A site where exposed hydrocarbon lies beside a run of carboxylates poses a double chemical problem: nonpolar side chains are favorably buried, whereas acids give up their water reluctantly unless something polar replaces it. The target here, a DUF309 domain-containing protein from the Bacteroidota/Chlorobiota group, presented such a site on a largely helical surface, and the binder was a nanobody. All structures and binding effects described here were predicted by computation, and none was measured.

Target sequence: MIGSILIDIEEGIKLFNSSDFFAAHDYFEDLWMNAEQKDKLFFQGMVQISVASYHLTHNNLNGAQSQYIKSADKLKNYLPEYYGVNLEKLLNDADKIKRNIANHLVDYRNQIDAGLILKIDFNKK

Starting nanobody: DVQLVESGGGLVQPGGSLRLSCAASESYIGHRTMAWYRQGPGEQRELVAVITASGRTAYADSVKGRFTISRDNAKNMVYLLMSNLRPEDTAVYYCNRLSRGPWGQGTQVTVSS

This is the structural model for those sequences.
Amino acid sequence: MIGSILIDIEEGIKLFNSSDFFAAHDYFEDLWMNAEQKDKLFFQGMVQISVASYHLTHNNLNGAQSQYIKSADKLKNYLPEYYGVNLEKLLNDADKIKRNIANHLVDYRNQIDAGLILKIDFNKK
Amino acid sequence: DVQLVESGGGLVQPGGSLRLSCAASESYIGHRTMAWYRQGPGEQRELVAVITASGRTAYADSVKGRFTISRDNAKNMVYLLMSNLRPEDTAVYYCNRLSRGPWGQGTQVTVSS
């Protein structure tokens, strides 16, 4: 009974989309710790993509890339959409920022494009 | 360190009412799902009520219809309004985030004639 209200994805998405990635990871971690087995990898992936985006915006590019890879490995199990989250778009966008990081690490003149900071498309239905 | 301070407990007769308050240091309550728990003598801590950041609520069956959880994010406060209290509601009441975090000292509620 209480468990069903605990799945409040929308608040986590709002935090993520405001680029409050620390708060977003913390929020999704609470959901992950309370998740049923079928949802554990989904929420773990949402934690990791939030951590990755936190690292990206705090100049830890190797940490960001590692966490984007880990998150994609988990979230791919829920393609193309889960709980109203457009995962196909999110993972495609994550691939773009992963490539930007790789190019920057090879040649620092390839600046990190702030326009690639991830946003989540969410359809509450 | 985050500190959670519960207050508003006391001795009350069956059928009475109490309003518990939870204050947190800094903006700990903010966007989090918050909950009230209680622990009776020799019992495990049990979840009583929960409120999401958006204000959605849920209650344990044992208190549904009698207890109301609310929040005031501007004051960094969570509340539990308890009505029609019964002897079995006697417990130490704690507030916390849903899954983890530090625990406060709690506030004792004793329902006895």

Numbering ran sequentially along each chain, without an antibody scheme. Every substitution was in the binder, and target residues are marked as such. Each mutant was built from, and compared with, the best design so far, called the incumbent.

The first mutant, A53K+L98K, changed a CDR2 alanine resting against target E11 and a CDR3 leucine resting against target L6. It was far inferior by the score, and no reliable bound arrangement emerged. A charge beside the target's leucine may have been costly, although either lysine could have been responsible.

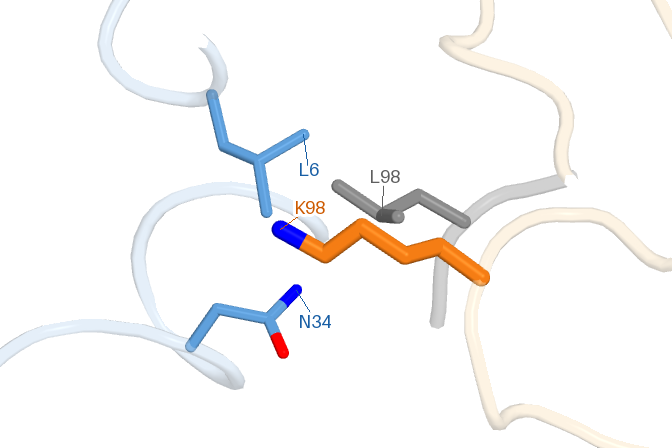
L98K is shown near target L6 and N34, with the old side chain gray, the new one orange and target residues blue. These views use one predicted model apiece and draw its polar contacts as dashes; some don't hold up in repeat predictions, and the text doesn't count them.

R56S+S99V replaced an arginine that formed a salt bridge with target D8, lay against target I5 and hydrogen-bonded to its backbone, along with a serine touching target M33. By the score, this mutant was inferior. Its placement was uncertain, but serine was probably too short to do the arginine's several jobs.

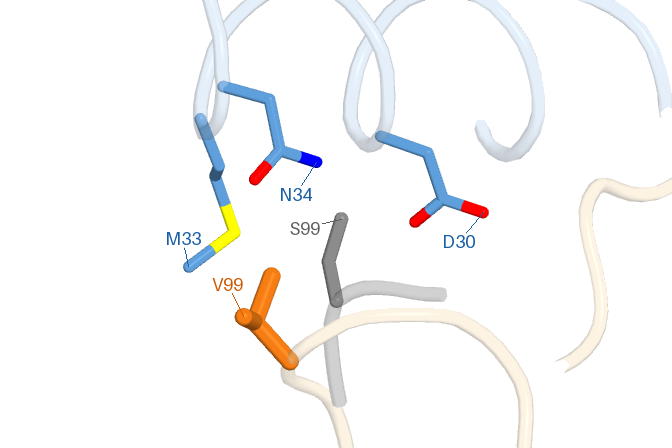
S99V is shown with target D30, M33 and N34.

In H31T+V50A, the original CDR1 histidine had contacted target L15 and A23, and the CDR2 valine target I2. The pair proved inferior by the score. With no dependable model of the complex, one could only infer that the smaller side chains covered less nonpolar surface.

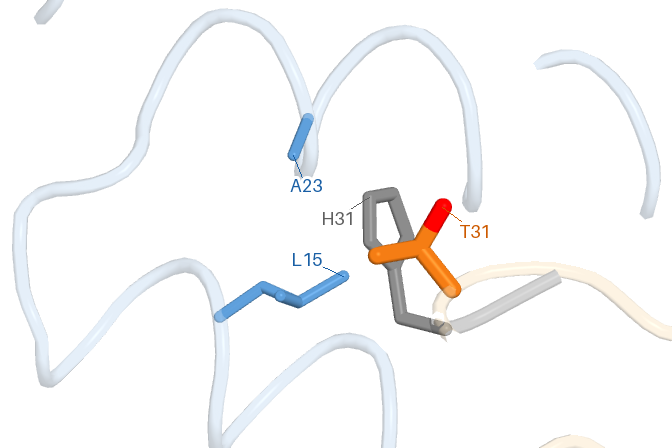
H31T appears beside target L15 and A23.

H31T+R56D removed the same histidine from target L15 and A23, together with the arginine serving target I5 and D8. The result was far inferior by the score and could not be positioned with confidence. Aspartate put a negative charge where a positive one had met target D8, making repulsion a plausible cause.

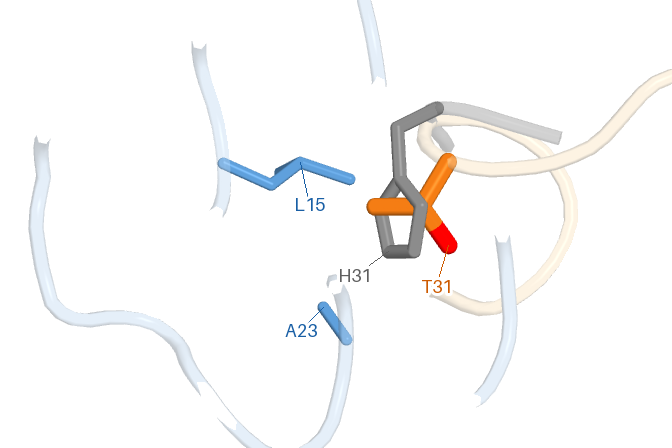
Target L15 and A23 are drawn around H31T.

L98P altered only the leucine that leaned on target L6. The score rated it inferior. P98 made a backbone hydrogen bond to target N34, but the binder's R100 lost its salt bridge to target D26. Proline restricts the backbone, so it may have reshaped CDR3 unhelpfully in this setting.

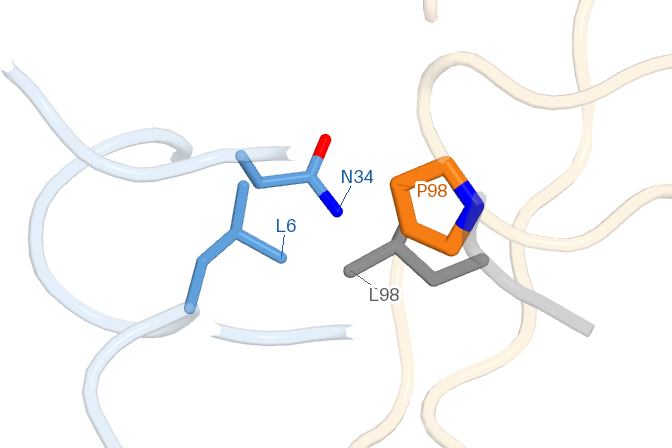
L98P is shown with target L6 and N34.

S99N enlarged the CDR3 serine lying against target M33. This mutant was inferior by the score. It yielded no trustworthy binding geometry, so contacts could not explain the loss.

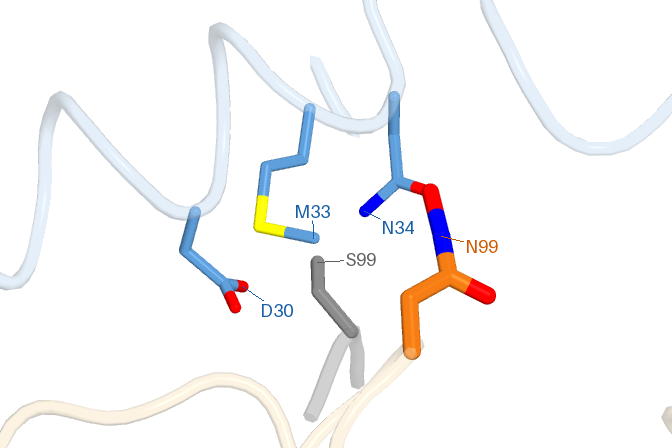
S99N appears with target D30, M33 and N34.

T33I exchanged a CDR1 threonine that only grazed target Y27. Superior by the score, it became the incumbent. I33 settled against that tyrosine, and the binder's L98 gained contact with target N34. Isoleucine keeps threonine's branched shape while trading the hydroxyl for more hydrocarbon, which probably suited the aromatic ring.

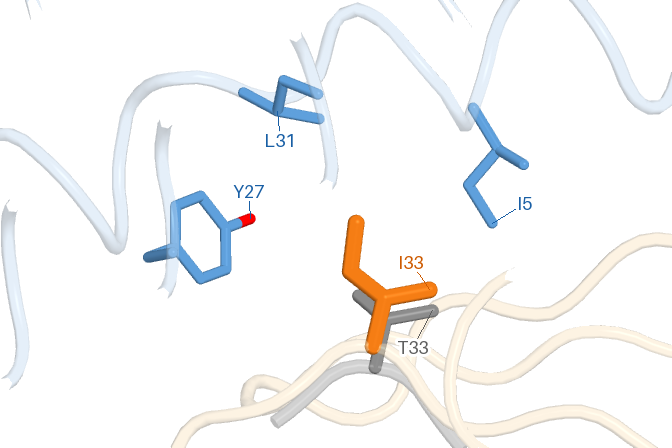
T33I is drawn among target I5, Y27 and L31.

A53P+L98P put prolines in place of the alanine on target E11 and the leucine now touching target L6 and N34. This mutant was superior by the score, and both substitutions were carried forward. P53 met target Y27 and P98 stayed on target L6. The binder's R32 pressed against target D26 and gained salt bridges to target E29 and D30, while H31 lost contact with target E11 and L15, and T52 with target D8. Since L98P alone had been inferior, the gain may have come from P53 or from a changed context that included I33.

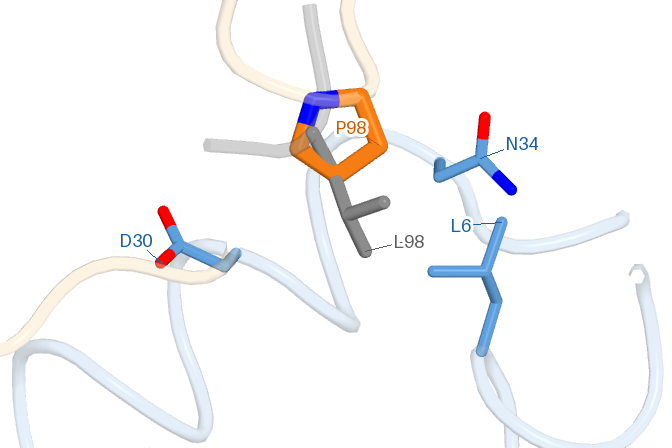
L98P is shown beside target L6, D30 and N34.

R97H replaced a CDR3 arginine that, in this incumbent, merely brushed target D30. It came out inferior by the score. H97 found no lasting partner, though the binder's R56 added contact with target D8. Even a loosely placed arginine may have supplied attraction to the acids that a mostly neutral histidine could not.

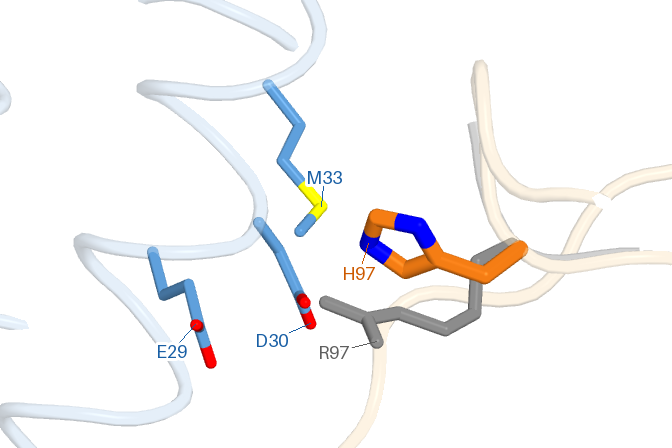
R97H appears with target E29, D30 and M33.

P98H changed the proline sitting against target L6. By the score it was far inferior, and no convincing complex was obtained. A larger, polar ring perhaps fitted poorly beside the leucine, and the loop also lost proline's constraint.

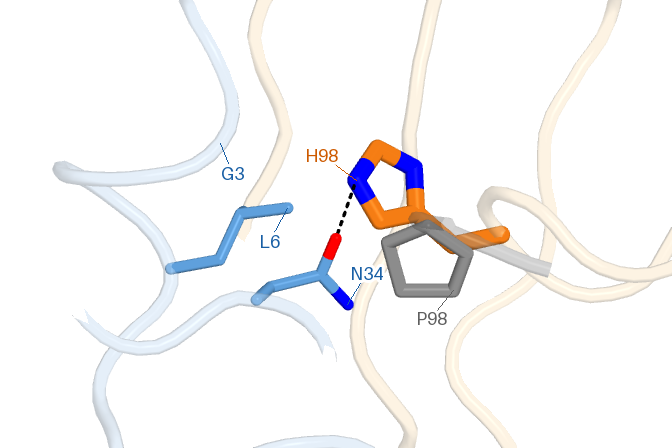
P98H is drawn with target G3, L6 and N34.

T52N+G55D altered a CDR2 threonine that touched target I5 and hydrogen-bonded to target E11, plus a glycine without a regular partner. The score was essentially unchanged, and the incumbent stayed. N52 kept target I5 and hydrogen-bonded to target D8, while D55 remained unengaged. New contacts with target M1, E11 and L15 were possibly offset by the loss of R32's bridges to target E29 and D30 and I33's backbone hydrogen bond to target D30.

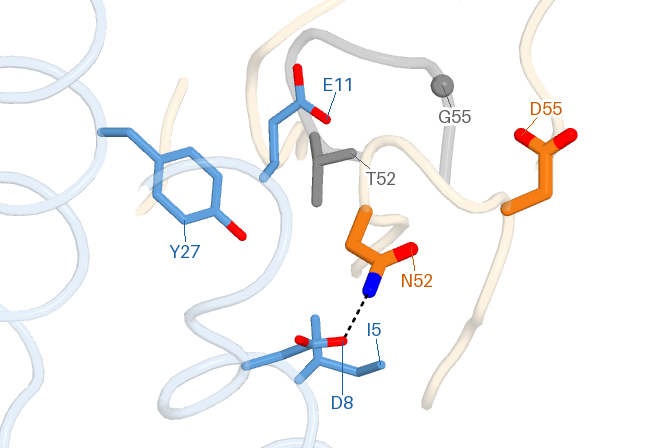
T52N+G55D is shown with target I5, D8, E11 and Y27.

Y59N replaced a CDR2 tyrosine in glancing contact with target I2. The mutant was inferior by the score. N59 touched that residue just as lightly, and the binder's A58 gained target M1, so the contacts left the decline unexplained.

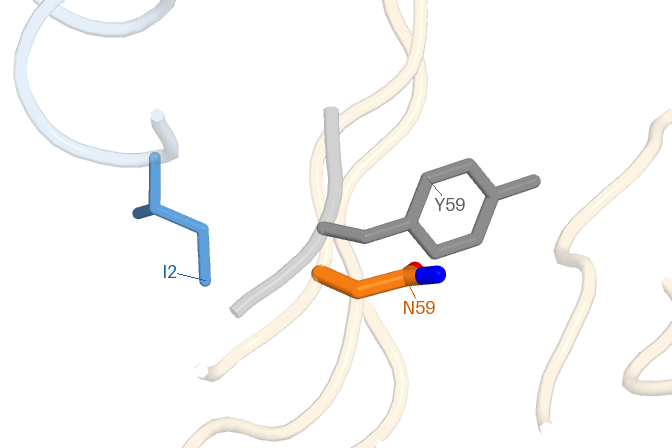
Y59N appears beside target I2.

G30I+T52N+Y59L+S99N changed the threonine engaging target I5 and E11, the tyrosine skimming target I2, and a glycine and serine that then had no persistent contacts. It was superior by the score, and all four substitutions entered the incumbent. The nanobody shifted on the site, with N52 hydrogen-bonding to target D8 and N99 to the backbone of target M33. I30 had no stable partner, and L59 still only skimmed target I2. H31 gave up target A23 for target L15 and a hydrogen bond to target E11, I33 reached target I5, and R32 lost its packing against target D26 and its bridge to target E29. S99N had been inferior alone and T52N had been part of a tie, so the benefit could have depended on the new orientation, and no single substitution could be credited.

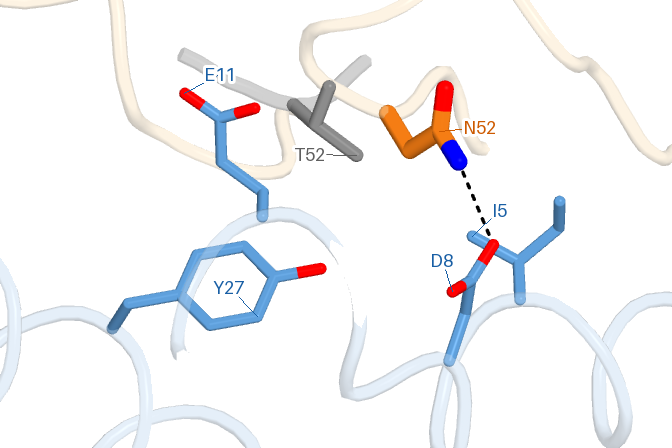
T52N is drawn among target I5, D8, E11 and Y27.

R32W+P98L replaced the CDR1 arginine paired with target D26 and the proline that touched target L6 and made a backbone hydrogen bond to target N34. The score placed it as far inferior. W32 scarcely reached target D26 and D30, while L98 lay against target L6, D30 and N34. Despite gains such as a bridge from R56 to target E10, both I33 and R56 left target I5, and H31 lost its bond to target E11. Losing a charge pair and loosening the nonpolar contacts probably outweighed the additions.

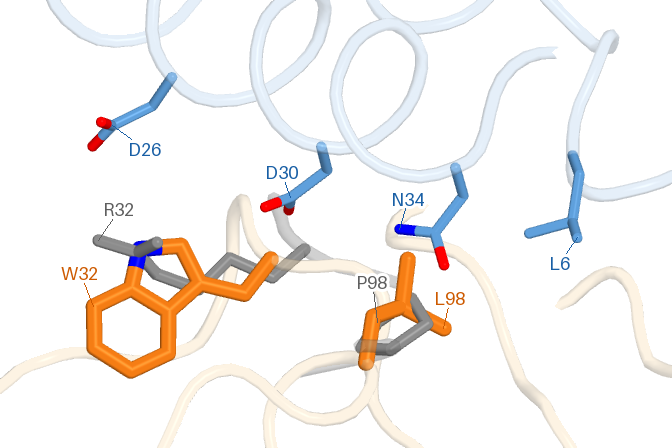
R32W+P98L is shown with target L6, D26, D30 and N34.

In H31K+A58M, the histidine had engaged target E11 and L15, and the CDR2 alanine target M1 and I2. This combination was far inferior by the score. K31 held no steady contact, and M58 lay on target I2 and I5. CDR3 gained polar links to target D26 and N34, but I33 lost target I5 and Y27, and N52 lost target D8. Lysine apparently did not reproduce histidine's fit, and methionine's bulk may have displaced its neighbors.

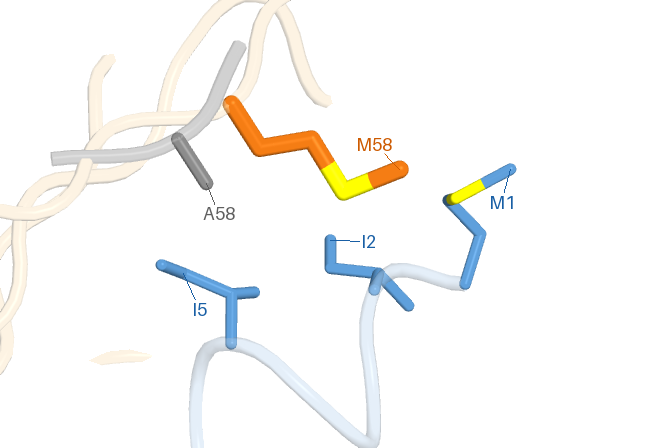
A58M appears with target M1, I2 and I5.

I33N+V50T+L59Y+P98Q changed the isoleucine on target I5 and Y27, the valine on target I2 and I5, the leucine grazing target I2, and the proline at target L6 and N34. It proved far inferior by the score. The binder moved, and although N33 still met target Y27, T50 only brushed target L6, Q98 only brushed target L6 and N34, and Y59 had no regular partner. R56 lost target I5 and D8, and H31 its bond to target E11, while R100 gained packing against target D30. Polar groups were probably poor replacements over so much hydrocarbon.

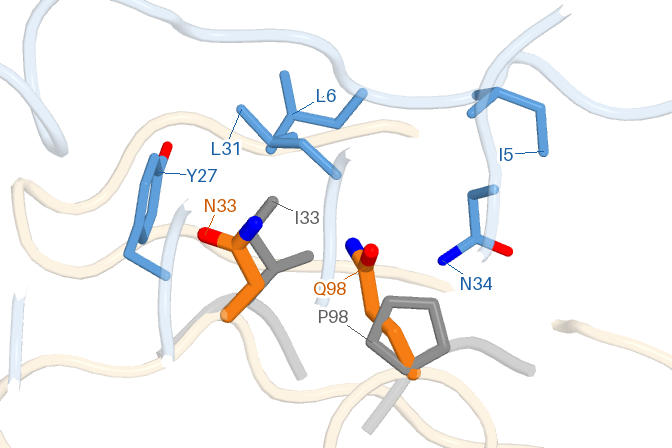
I33N and P98Q are drawn with target I5, L6, Y27, L31 and N34.

R32N+A58S+R97Y+R100K altered the alanine on target M1 and I2 and three salt-bridging arginines: R32 to target D26, R100 to target D30, and R97 to both. By the score, the mutant was far inferior. Its bound position was unresolved, but removing two positive charges opposite the acids offered a likely explanation.

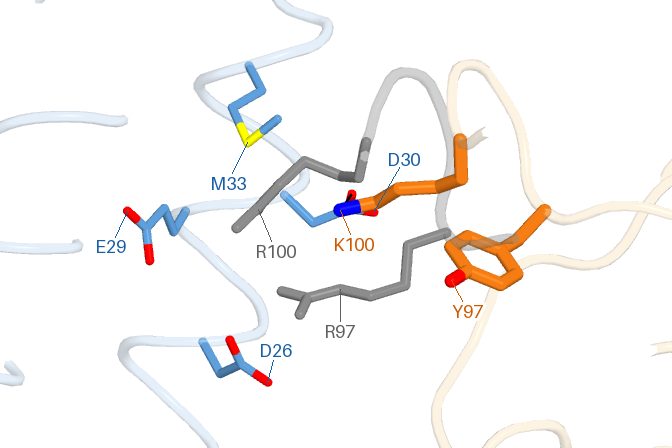
R97Y and R100K appear with target D26, E29, D30 and M33.

I33R+V50P+N52E+T57S replaced the isoleucine on target I5 and Y27, the valine on target I2 and I5, the asparagine bonded to target D8, and a threonine just reaching target I5. The outcome was far inferior by the score, with no credible placement. Charge in the nonpolar patch, glutamate facing target D8 and proline in a strand were all possible causes.

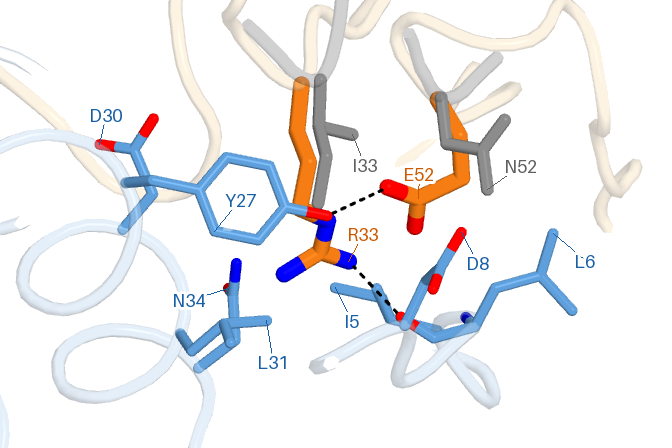
I33R and N52E are shown with target residues including I5, D8, Y27 and D30.

The best design overall was G30I+T33I+T52N+A53P+Y59L+L98P+S99N. It was far superior to the start by the score, although its predicted interface carried only moderate confidence.

Final nanobody: DVQLVESGGGLVQPGGSLRLSCAASESYIIHRIMAWYRQGPGEQRELVAVINPSGRTALADSVKGRFTISRDNAKNMVYLLMSNLRPEDTAVYYCNRPNRGPWGQGTQVTVSS

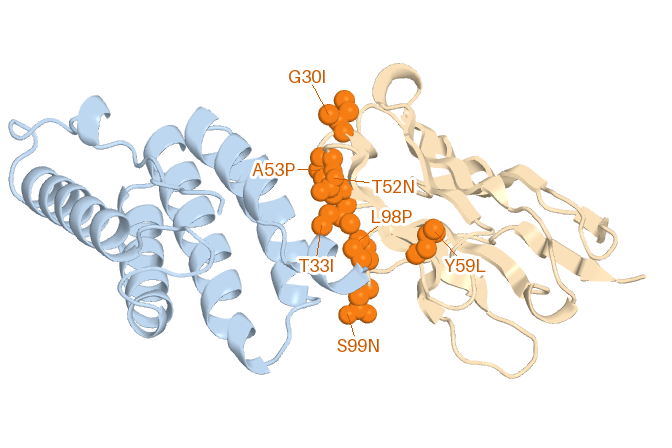
The whole final complex is shown with the target pale blue, the binder pale orange and side chains that differ from the start as orange spheres.

The predictions favored compact nonpolar side chains over target M1, I2, I5, L6 and Y27, supplied by the binder's I33, V50, P53, A58, P98 and framework L47. Among these, only I33 showed a benefit as a single substitution. Around that patch they favored arginines, at binder positions 32, 97 and 100 opposite target D26 and D30 and at 56 opposite target D8. Hydrogen bonds completed the modelled interface, from H31 to target E11, N52 to target D8 and N99 to the backbone of target M33, though the value of N52, P98 and N99 appeared to depend on context. The changes to avoid, inferred mostly from combined substitutions, were removing those arginines, replacing H31, facing target D8 with an acid, enlarging A58, and putting polar or charged side chains at binder positions 33, 50 and 98.